# Nanobody variants against glycerophosphoryl diester phosphodiesterase

Target, from Flavobacteriaceae: MLKKQGLLALVVVSLLSCTQMQEDPIIIGHRGARGHVVENSLPSIKKAIDLGSDAIEIDVFKIADGSIIVFHDDTVDRLTQATGPIEAYTKETLDTLTLEGGVKIPTLEQVLDLIDAKVVLNVELKGAGTAKPVHEILQSYIDNKGWKIEDFIISSFRWDELQAIRELNPKMPIGILTSEDIDGAIAEGEKLSAVAIHPHFKSLNSQNVDLMHERNFKIYPWTVNDTQDIKAMKIFKVDGIITDYPDRVQ

Starting nanobody, numbered sequentially along the chain: QVQLQESGGGLVQPGGSLRLSCAASGFTLSSYNMHWVRQAPEKGLEWVSTIDFDGFTTYYKDSVKGRFTVSRDNAKNTLYLQMNSLKPEDAAQYYCARYDPEELPPYYRGQGTQVTVSS

Modelled complex:
């Protein structure tokens, strides 16, 4: 009697789980966990992982000595005591600067070493001429350090940089960043065989969400911080949420 | 050619308000991050605020947070800085700036507009 009821209940639960799969959005830590720890830093990335992020988003520039540096702004002015364009620095001169809390500005390699292929890494290309050196670094980690190509997604508002990535690698996952040009992002995403569109969250409505899903794109809106906006994104059934506060999405 | 022209400065008492404008020409404002910077006498250039190219993200120096608001009107190709609760330490020449690492110098700015705060 109990064994037969337990077996039937187990089968019913299993079938319901298969047919009613919840599509919870993945959690993408924006510049790490920018709401908790200074953005685009090793501590911020570690914090985002500890808070349960499924992916980490970072921003990169190619700087004067050819290094790939993790930093969002086109200048150092906001986040450091210095001034001037980030691309005019070398790694040596950036190492004389500190972020809030005495933290250094990391290289892409330092971020890759910290993550150690445990979560997906979304690399946003910020400057010109980033595609080739970023691809070379990522390919080296795929070849030598246990990363897989599906552990990466390359995004940019600079769609010509994404075209360069696609020319270098036909399989590299690409996300098309846009603020409000959803139709343009769909067209570019189809042209480049992108996996995702990364729109500003306020540009979303039921129609354009349905269209992007019809065209087989994942939807990763940014930057979704308020709990009511997170709830709205879940109602839209977006595939991931780019947030400064990974702990709020759960 | 890229040109930036700041206006709206003047003399104000402590606690007063000013609205600075930056008229841009020779480029599409919505394609660039824009910055407000200032320079007080005998001091270096100081960053004040940044607004991202799409207008959704803004950043402020801690000393001006809650008092200053940066905004852009891309249809008018114009950047704004609303300055409230002004303090004597806010007195400076104010510039709007666009950085471009391929330029020498690697930025564009106008002649600035003077903000004076005195009792």
């Amino acid at each position: 009697m109990l064994k037969k009821q337990g077996l039937l209940a187990l089968v019913v639960v299993s079938l319901l789980s298969c047919t009613q799969m919840q599509e919870d959005p993945i959690i993408i830590g924006h510049r790490g966990a920018r709401g908790h720890v200074v953005e685009n830093s090793l501590p911020s990335i570690k914090k985002a992982i500890d808070l349960g992020s499924d992916a980490i988003e970072i921003d990169v520039f190619k700087i004067a000595d050819g290094s790939i540096i993790v930093f969002h702004d086109d200048t150092v002015d906001r986040l450091t005591q210095a001034t001037g364009p980030i691309e005019a620095y070398t790694k040596e001169t950036l190492d004389t600067l500190t972020l809030e809390g005495g933290v250094k500005i990391p290289t892409l390699e330092q971020v890759l070493d910290l993550i150690d292929a445990k979560v997906v890494l979304n690399v946003e290309l910020k400057g010109a001429g980033t595609a080739k050196p970023v691809h070379e670094i990522l390919q080296s980690y795929i070849d030598n350090k246990g990363w897989k190509i599906e552990d990466f997604i390359i995004s940019s508002f600079r769609w010509d940089e994404l075209q360069a990535i696609r020319e270098l690698n036909p399989k590299m996952p690409i996300g098309i960043l846009t603020s409000e040009d959803i139709d343009g992002a769909i067209a570019e995403g189809e042209k480049l065989s992108a996996v995702a569109i990364h729109p500003h969250f306020k540009s979303l409505n039921s129609q354009n969400v349905d269209l992007m899903h019809e065209r087989n794109f994942k939807i990763y809106p940014w930057t979704v911080n308020d709990t009511q906006d997170i709830k709205a994104m879940k109602i839209f059934k977006v595939d991931g949420i780019i947030t400064d506060y990974p702990d709020r999405v759960q | 050619q890229v040109q930036l022209q700041e206006s709206g400065g003047g003399l104000v008492q402590p606690g007063g308000s000013l609205r600075l404008s930056c008229a841009a020409s020779g480029f599409t404002l919505s394609s660039y991050n824009m910055h407000w910077v200032r320079q007080a006498p005998e001091k270096g250039l100081e960053w004040v605020s940044t607004i991202d190219f799409d207008g959704f993200t803004t950043y402020y120096k801690d000393s001006v947070k809650g008092r200053f608001t940066v905004s852009r009107d891309n249809a008018k190709n114009t950047l704004y800085l609303q300055m409230n609760s002004l303090k004597p330490e806010d007195a400076a020449q104010y510039y709007c700036a666009r950085y471009d690492p391929e330029e020498l110098p690697p930025y564009y700015r106008g002649q600035g507009t003077q903000v004076t705060v005195s009792s």

All structures and outcomes here are computed predictions, and none has been measured in the laboratory.

## Trial 1: N33S

The binder's N33, in CDR1, only grazes the target's D74. Going by the prediction, would you keep the N33S variant or drop it?

Keep it; predicted binding improves, and S33 carries forward. Serine also just brushes D74, but the binder's D52 gains a hydrogen bond to target H72. Binder D54 gains packing on target F157 and a backbone hydrogen bond to S179. The smaller side chain may let CDR2 settle closer.

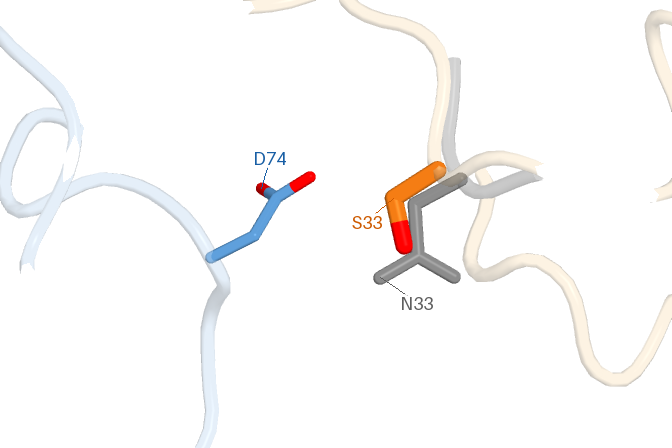
N33S beside target D74, with the old side chain gray, the new one orange and target residues blue. Dashes in these pictures mark polar contacts in a single prediction; only those that persist from model to model count as bonds in the text.

## Trial 2: F56S

In CDR2, the binder's F56 rests against target S179, E180 and H200. How does F56S stack up against the best design so far on predicted binding?

Far behind it. No reliable bound arrangement emerges, probably because serine cannot cover the surface that the aromatic ring does.

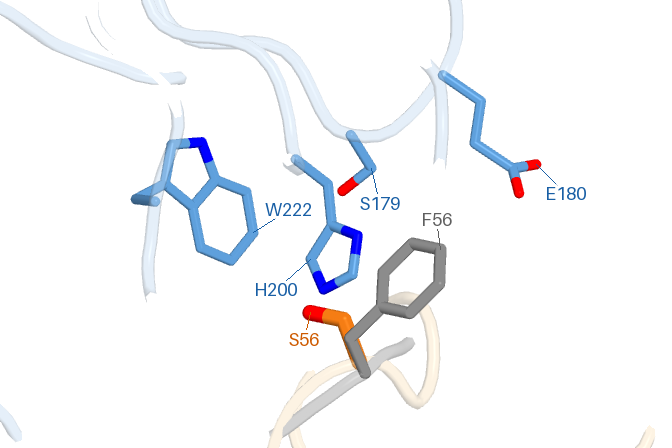
F56S overlaid on the earlier pose, with target S179, E180, H200 and W222.

## Trial 3: D54E

The binder's D54, also in CDR2, lies against target F157 and W222 and makes a backbone hydrogen bond to S179. Is D54E predicted to bind more tightly than the best design so far?

No, far less tightly, and its placement is uncertain. Glutamate keeps the charge but adds a methylene group, which suggests there is little room for extra length.

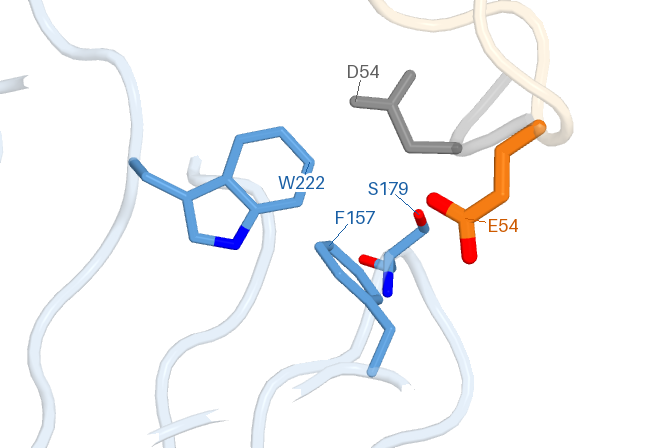
D54E on the earlier pose, near target F157, S179 and W222.

## Trial 4: P106S and Y107L

In the binder's CDR3, P106 contacts target P85, and Y107 contacts target T75. Should P106S with Y107L be considered a predicted gain-of-binding variant?

No, it shows a large computed loss, with no dependable model of the complex. Removing proline may loosen the loop, while leucine lacks tyrosine's flat ring and hydroxyl. Either change could be responsible.

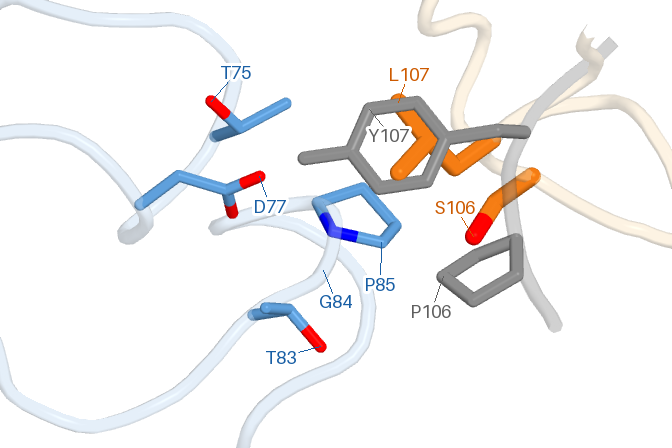
P106S and Y107L on the earlier pose, with target T75, D77, T83, G84 and P85.

## Trial 5: H35R

The binder's H35, in CDR1, hydrogen-bonds to target D74 and sits against T75. Can H35R out-bind the best design so far in the model?

No, it falls far short and cannot be placed with confidence. Arginine might seem a natural partner for aspartate, but it is probably too long for the space that histidine occupies.

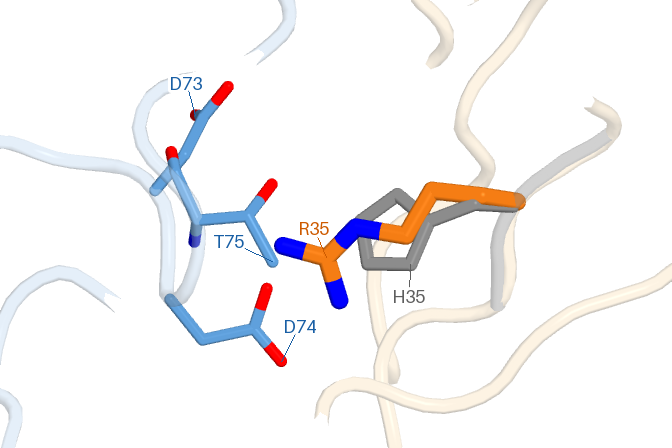
H35R overlaid on the earlier pose, beside target D73, D74 and T75.

## Trial 6: F56N

This change puts a polar amide where the binder's F56 meets target S179, E180 and H200. Would you keep F56N or drop it?

Drop it; predicted binding suffers greatly, and no clear binding mode appears. With serine also faring poorly, the likely need here is broad packing that a small polar group cannot supply.

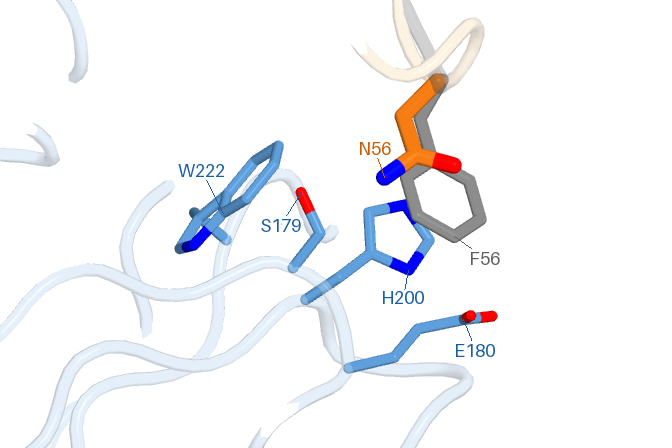
F56N on the earlier pose, facing target S179, E180, H200 and W222.

## Trial 7: Y59E and Y99W

The binder's Y59, in CDR2, hydrogen-bonds to target R31 and leans on R78. Its Y99, in CDR3, contacts target D74, T75 and P85 and hydrogen-bonds to E87. How does Y59E with Y99W compare with the best design so far?

Far behind it on predicted binding, with no trustworthy contacts to inspect. Glutamate complements the arginines in charge but gives up the ring, and tryptophan may crowd its neighbors. This trial cannot separate the two effects.

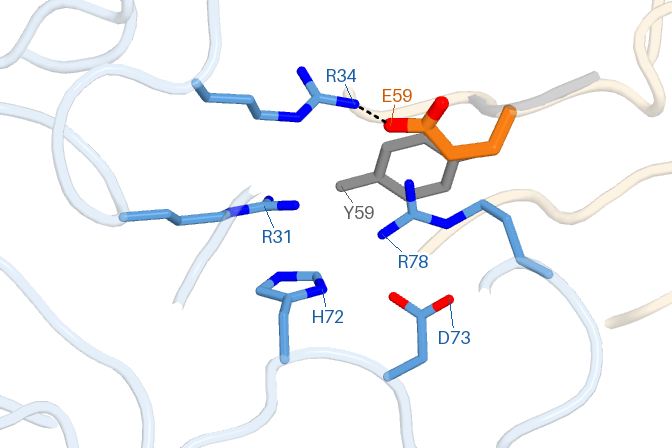
Y59E with target R31, R34, H72, D73 and R78.

## Trial 8: S33R and D52T

The binder's S33 lightly touches target D74, and its D52, in CDR2, hydrogen-bonds to target H72. Does the model have S33R with D52T binding more tightly than the best design so far?

No, much less tightly, and the bound geometry is unresolved. Arginine may overfill position 33, threonine may forfeit the bond to H72, or both.

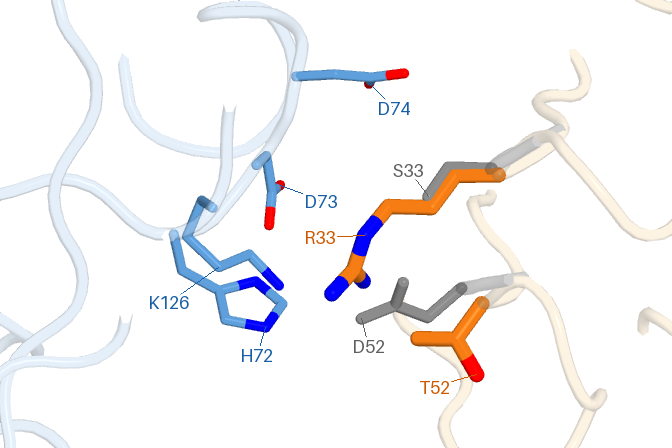
S33R and D52T on the earlier pose, with target H72, D73, D74 and K126.

## Trial 9: F56S and Y107F

The binder's F56 covers target S179, E180 and H200, while its Y107 meets target T75. Should F56S with Y107F count as a gain-of-binding variant?

No, it is predicted to lose heavily and finds no convincing fit. F56S alone already causes a large setback, so this says little about removing the hydroxyl from Y107.

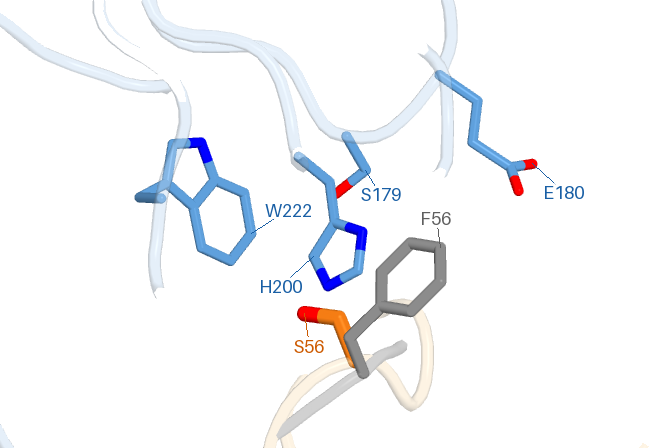
F56S placed on the earlier pose, near target S179, E180, H200 and W222.

## Trial 10: S33G

Glycine removes the side chain of the binder's S33, which makes only marginal contact with target D74. Can S33G out-bind the best design so far?

No, its predicted binding falls short, and its position on the target is uncertain. So faint a contact hardly explains the loss; glycine may make CDR1 too flexible.

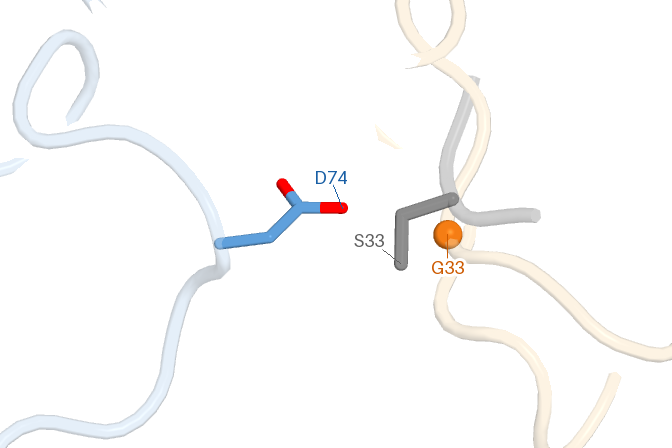
S33G beside target D74.

## Trial 11: P105T

The binder's P105, in CDR3, has no consistent contact with the target. Would you keep P105T or drop it?

Keep it; predicted binding improves greatly, and T105 joins S33. Threonine has no consistent target contact either, but the interface shifts. Binder E102 gains a salt bridge with target R158, while binder Y99 and Y107 gain packing on target E87 and P85, respectively. Binder D52 loses its bond to target H72, and binder P106 leaves P85. Replacing the rigid proline plausibly lets CDR3 take a better-fitting shape.

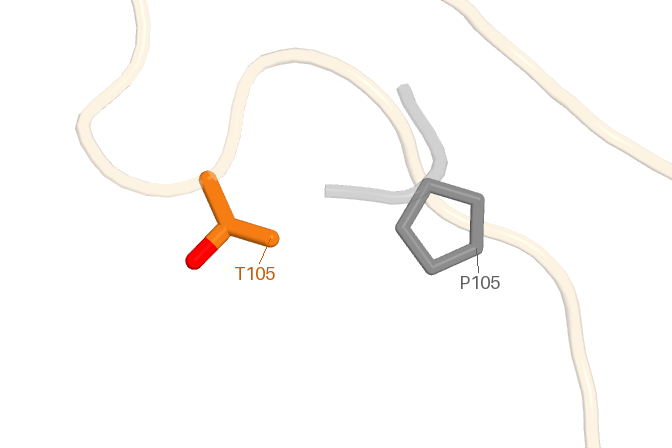
P105T with the old binder laid onto the new pose and no target residue close enough to draw.

## Trial 12: D54I

The binder's D54 now sits against target W222 and retains its backbone hydrogen bond to S179. How does D54I stack up against the best design so far on predicted binding?

Far behind it, with no reliable placement. A hydrophobic group might seem to suit tryptophan, but branched isoleucine could distort the loop. Together with D54E, this suggests a need for aspartate's particular size and polarity.

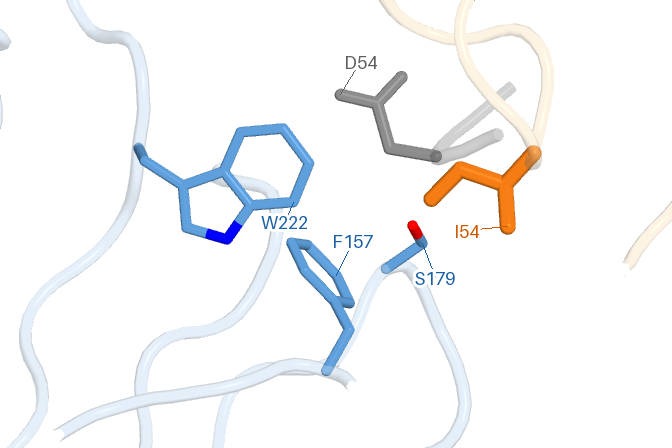
D54I on the earlier pose, with target F157, S179 and W222.

## Trial 13: Y99A and D100N

The binder's Y99 contacts target D74, P85 and E87, with a hydrogen bond to E87. Its CDR3 neighbor D100 has no lasting target contact. Is Y99A with D100N expected to bind more tightly than the best design so far?

Yes, more tightly, and both changes carry forward. A99 keeps only the D74 contact, and N100 grazes P85. Binder Y107 leaves P85 to hydrogen-bond with target D77 and rest on T83, while binder E102 loses its salt bridge to target R158. Less bulk may let the loop resettle, and less negative charge may suit this acidic patch, but neither change is tested alone.

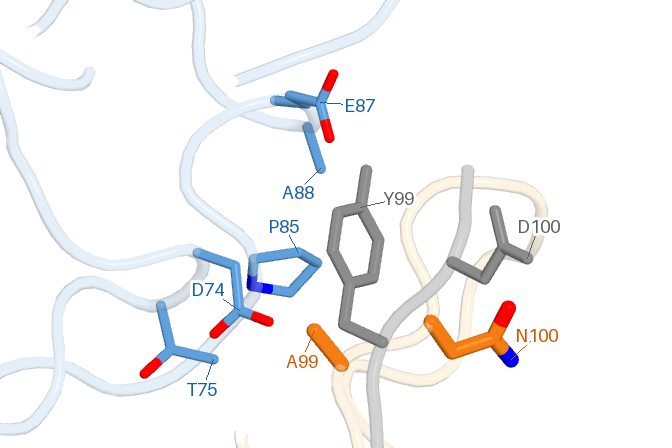
Y99A and D100N with target D74, T75, P85, E87 and A88.

## Trial 14: S33N and H35L

The binder's S33 brushes target D74, while its H35 hydrogen-bonds to that aspartate and touches target T75. Should S33N with H35L be considered a gain-of-binding variant?

No, predicted binding drops sharply, and no well-defined complex emerges. Leucine cannot make histidine's hydrogen bond, and asparagine has already ranked below serine at position 33, so both changes may contribute.

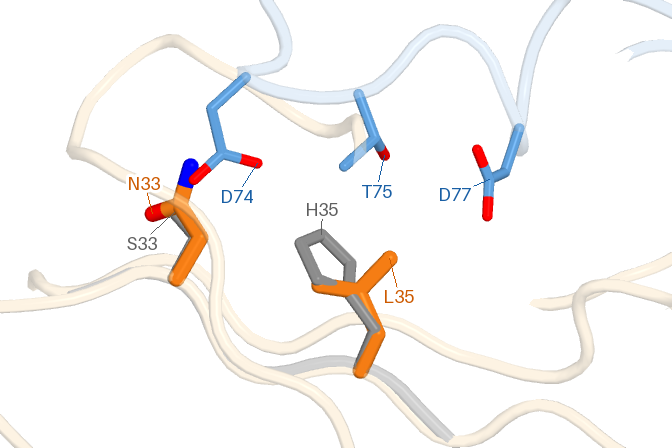
S33N and H35L on the earlier pose, with target D74, T75 and D77.

## The final design and what the target wants

The best design overall carries N33S, Y99A, D100N and P105T. Its predicted binding is far better than that of the start, and its interface is modelled with confidence.

Final nanobody: QVQLQESGGGLVQPGGSLRLSCAASGFTLSSYSMHWVRQAPEKGLEWVSTIDFDGFTTYYKDSVKGRFTVSRDNAKNTLYLQMNSLKPEDAAQYYCARANPEELTPYYRGQGTQVTVSS

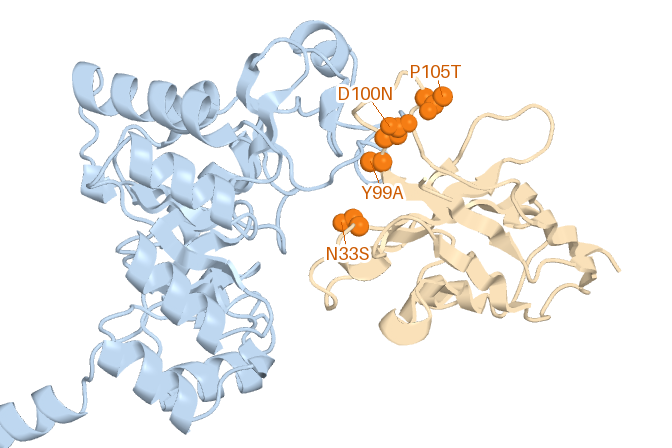
The final complex, with the target pale blue, the binder pale orange and side chains that differ from the start as orange spheres.

In the binder's CDR2, the predictions favor an aromatic F56 against target S179, E180 and H200, and a short, polar D54 by target S179 and W222. In CDR1, they favor histidine at 35 to bond with target D74, and serine at 33.

Aromatic residues supply further modelled contacts: binder F53 with target F157, framework W47 with target D77 and R78, and binder Y59 with target R31 and R78. The first two are never varied, and Y59 changes only in a pair.

In CDR3, the predictions favor threonine over proline at 105, and A99 together with N100. In the final model, binder P106 again rests on target P85, and binder Y107 engages target D77 and T83.

They argue against small polar residues at binder position 56, glutamate or isoleucine at 54, arginine at 35 and glycine at 33. Overall, they favor preserving the close contacts of CDR1 and CDR2 while adjusting residues that appear to shape the loops.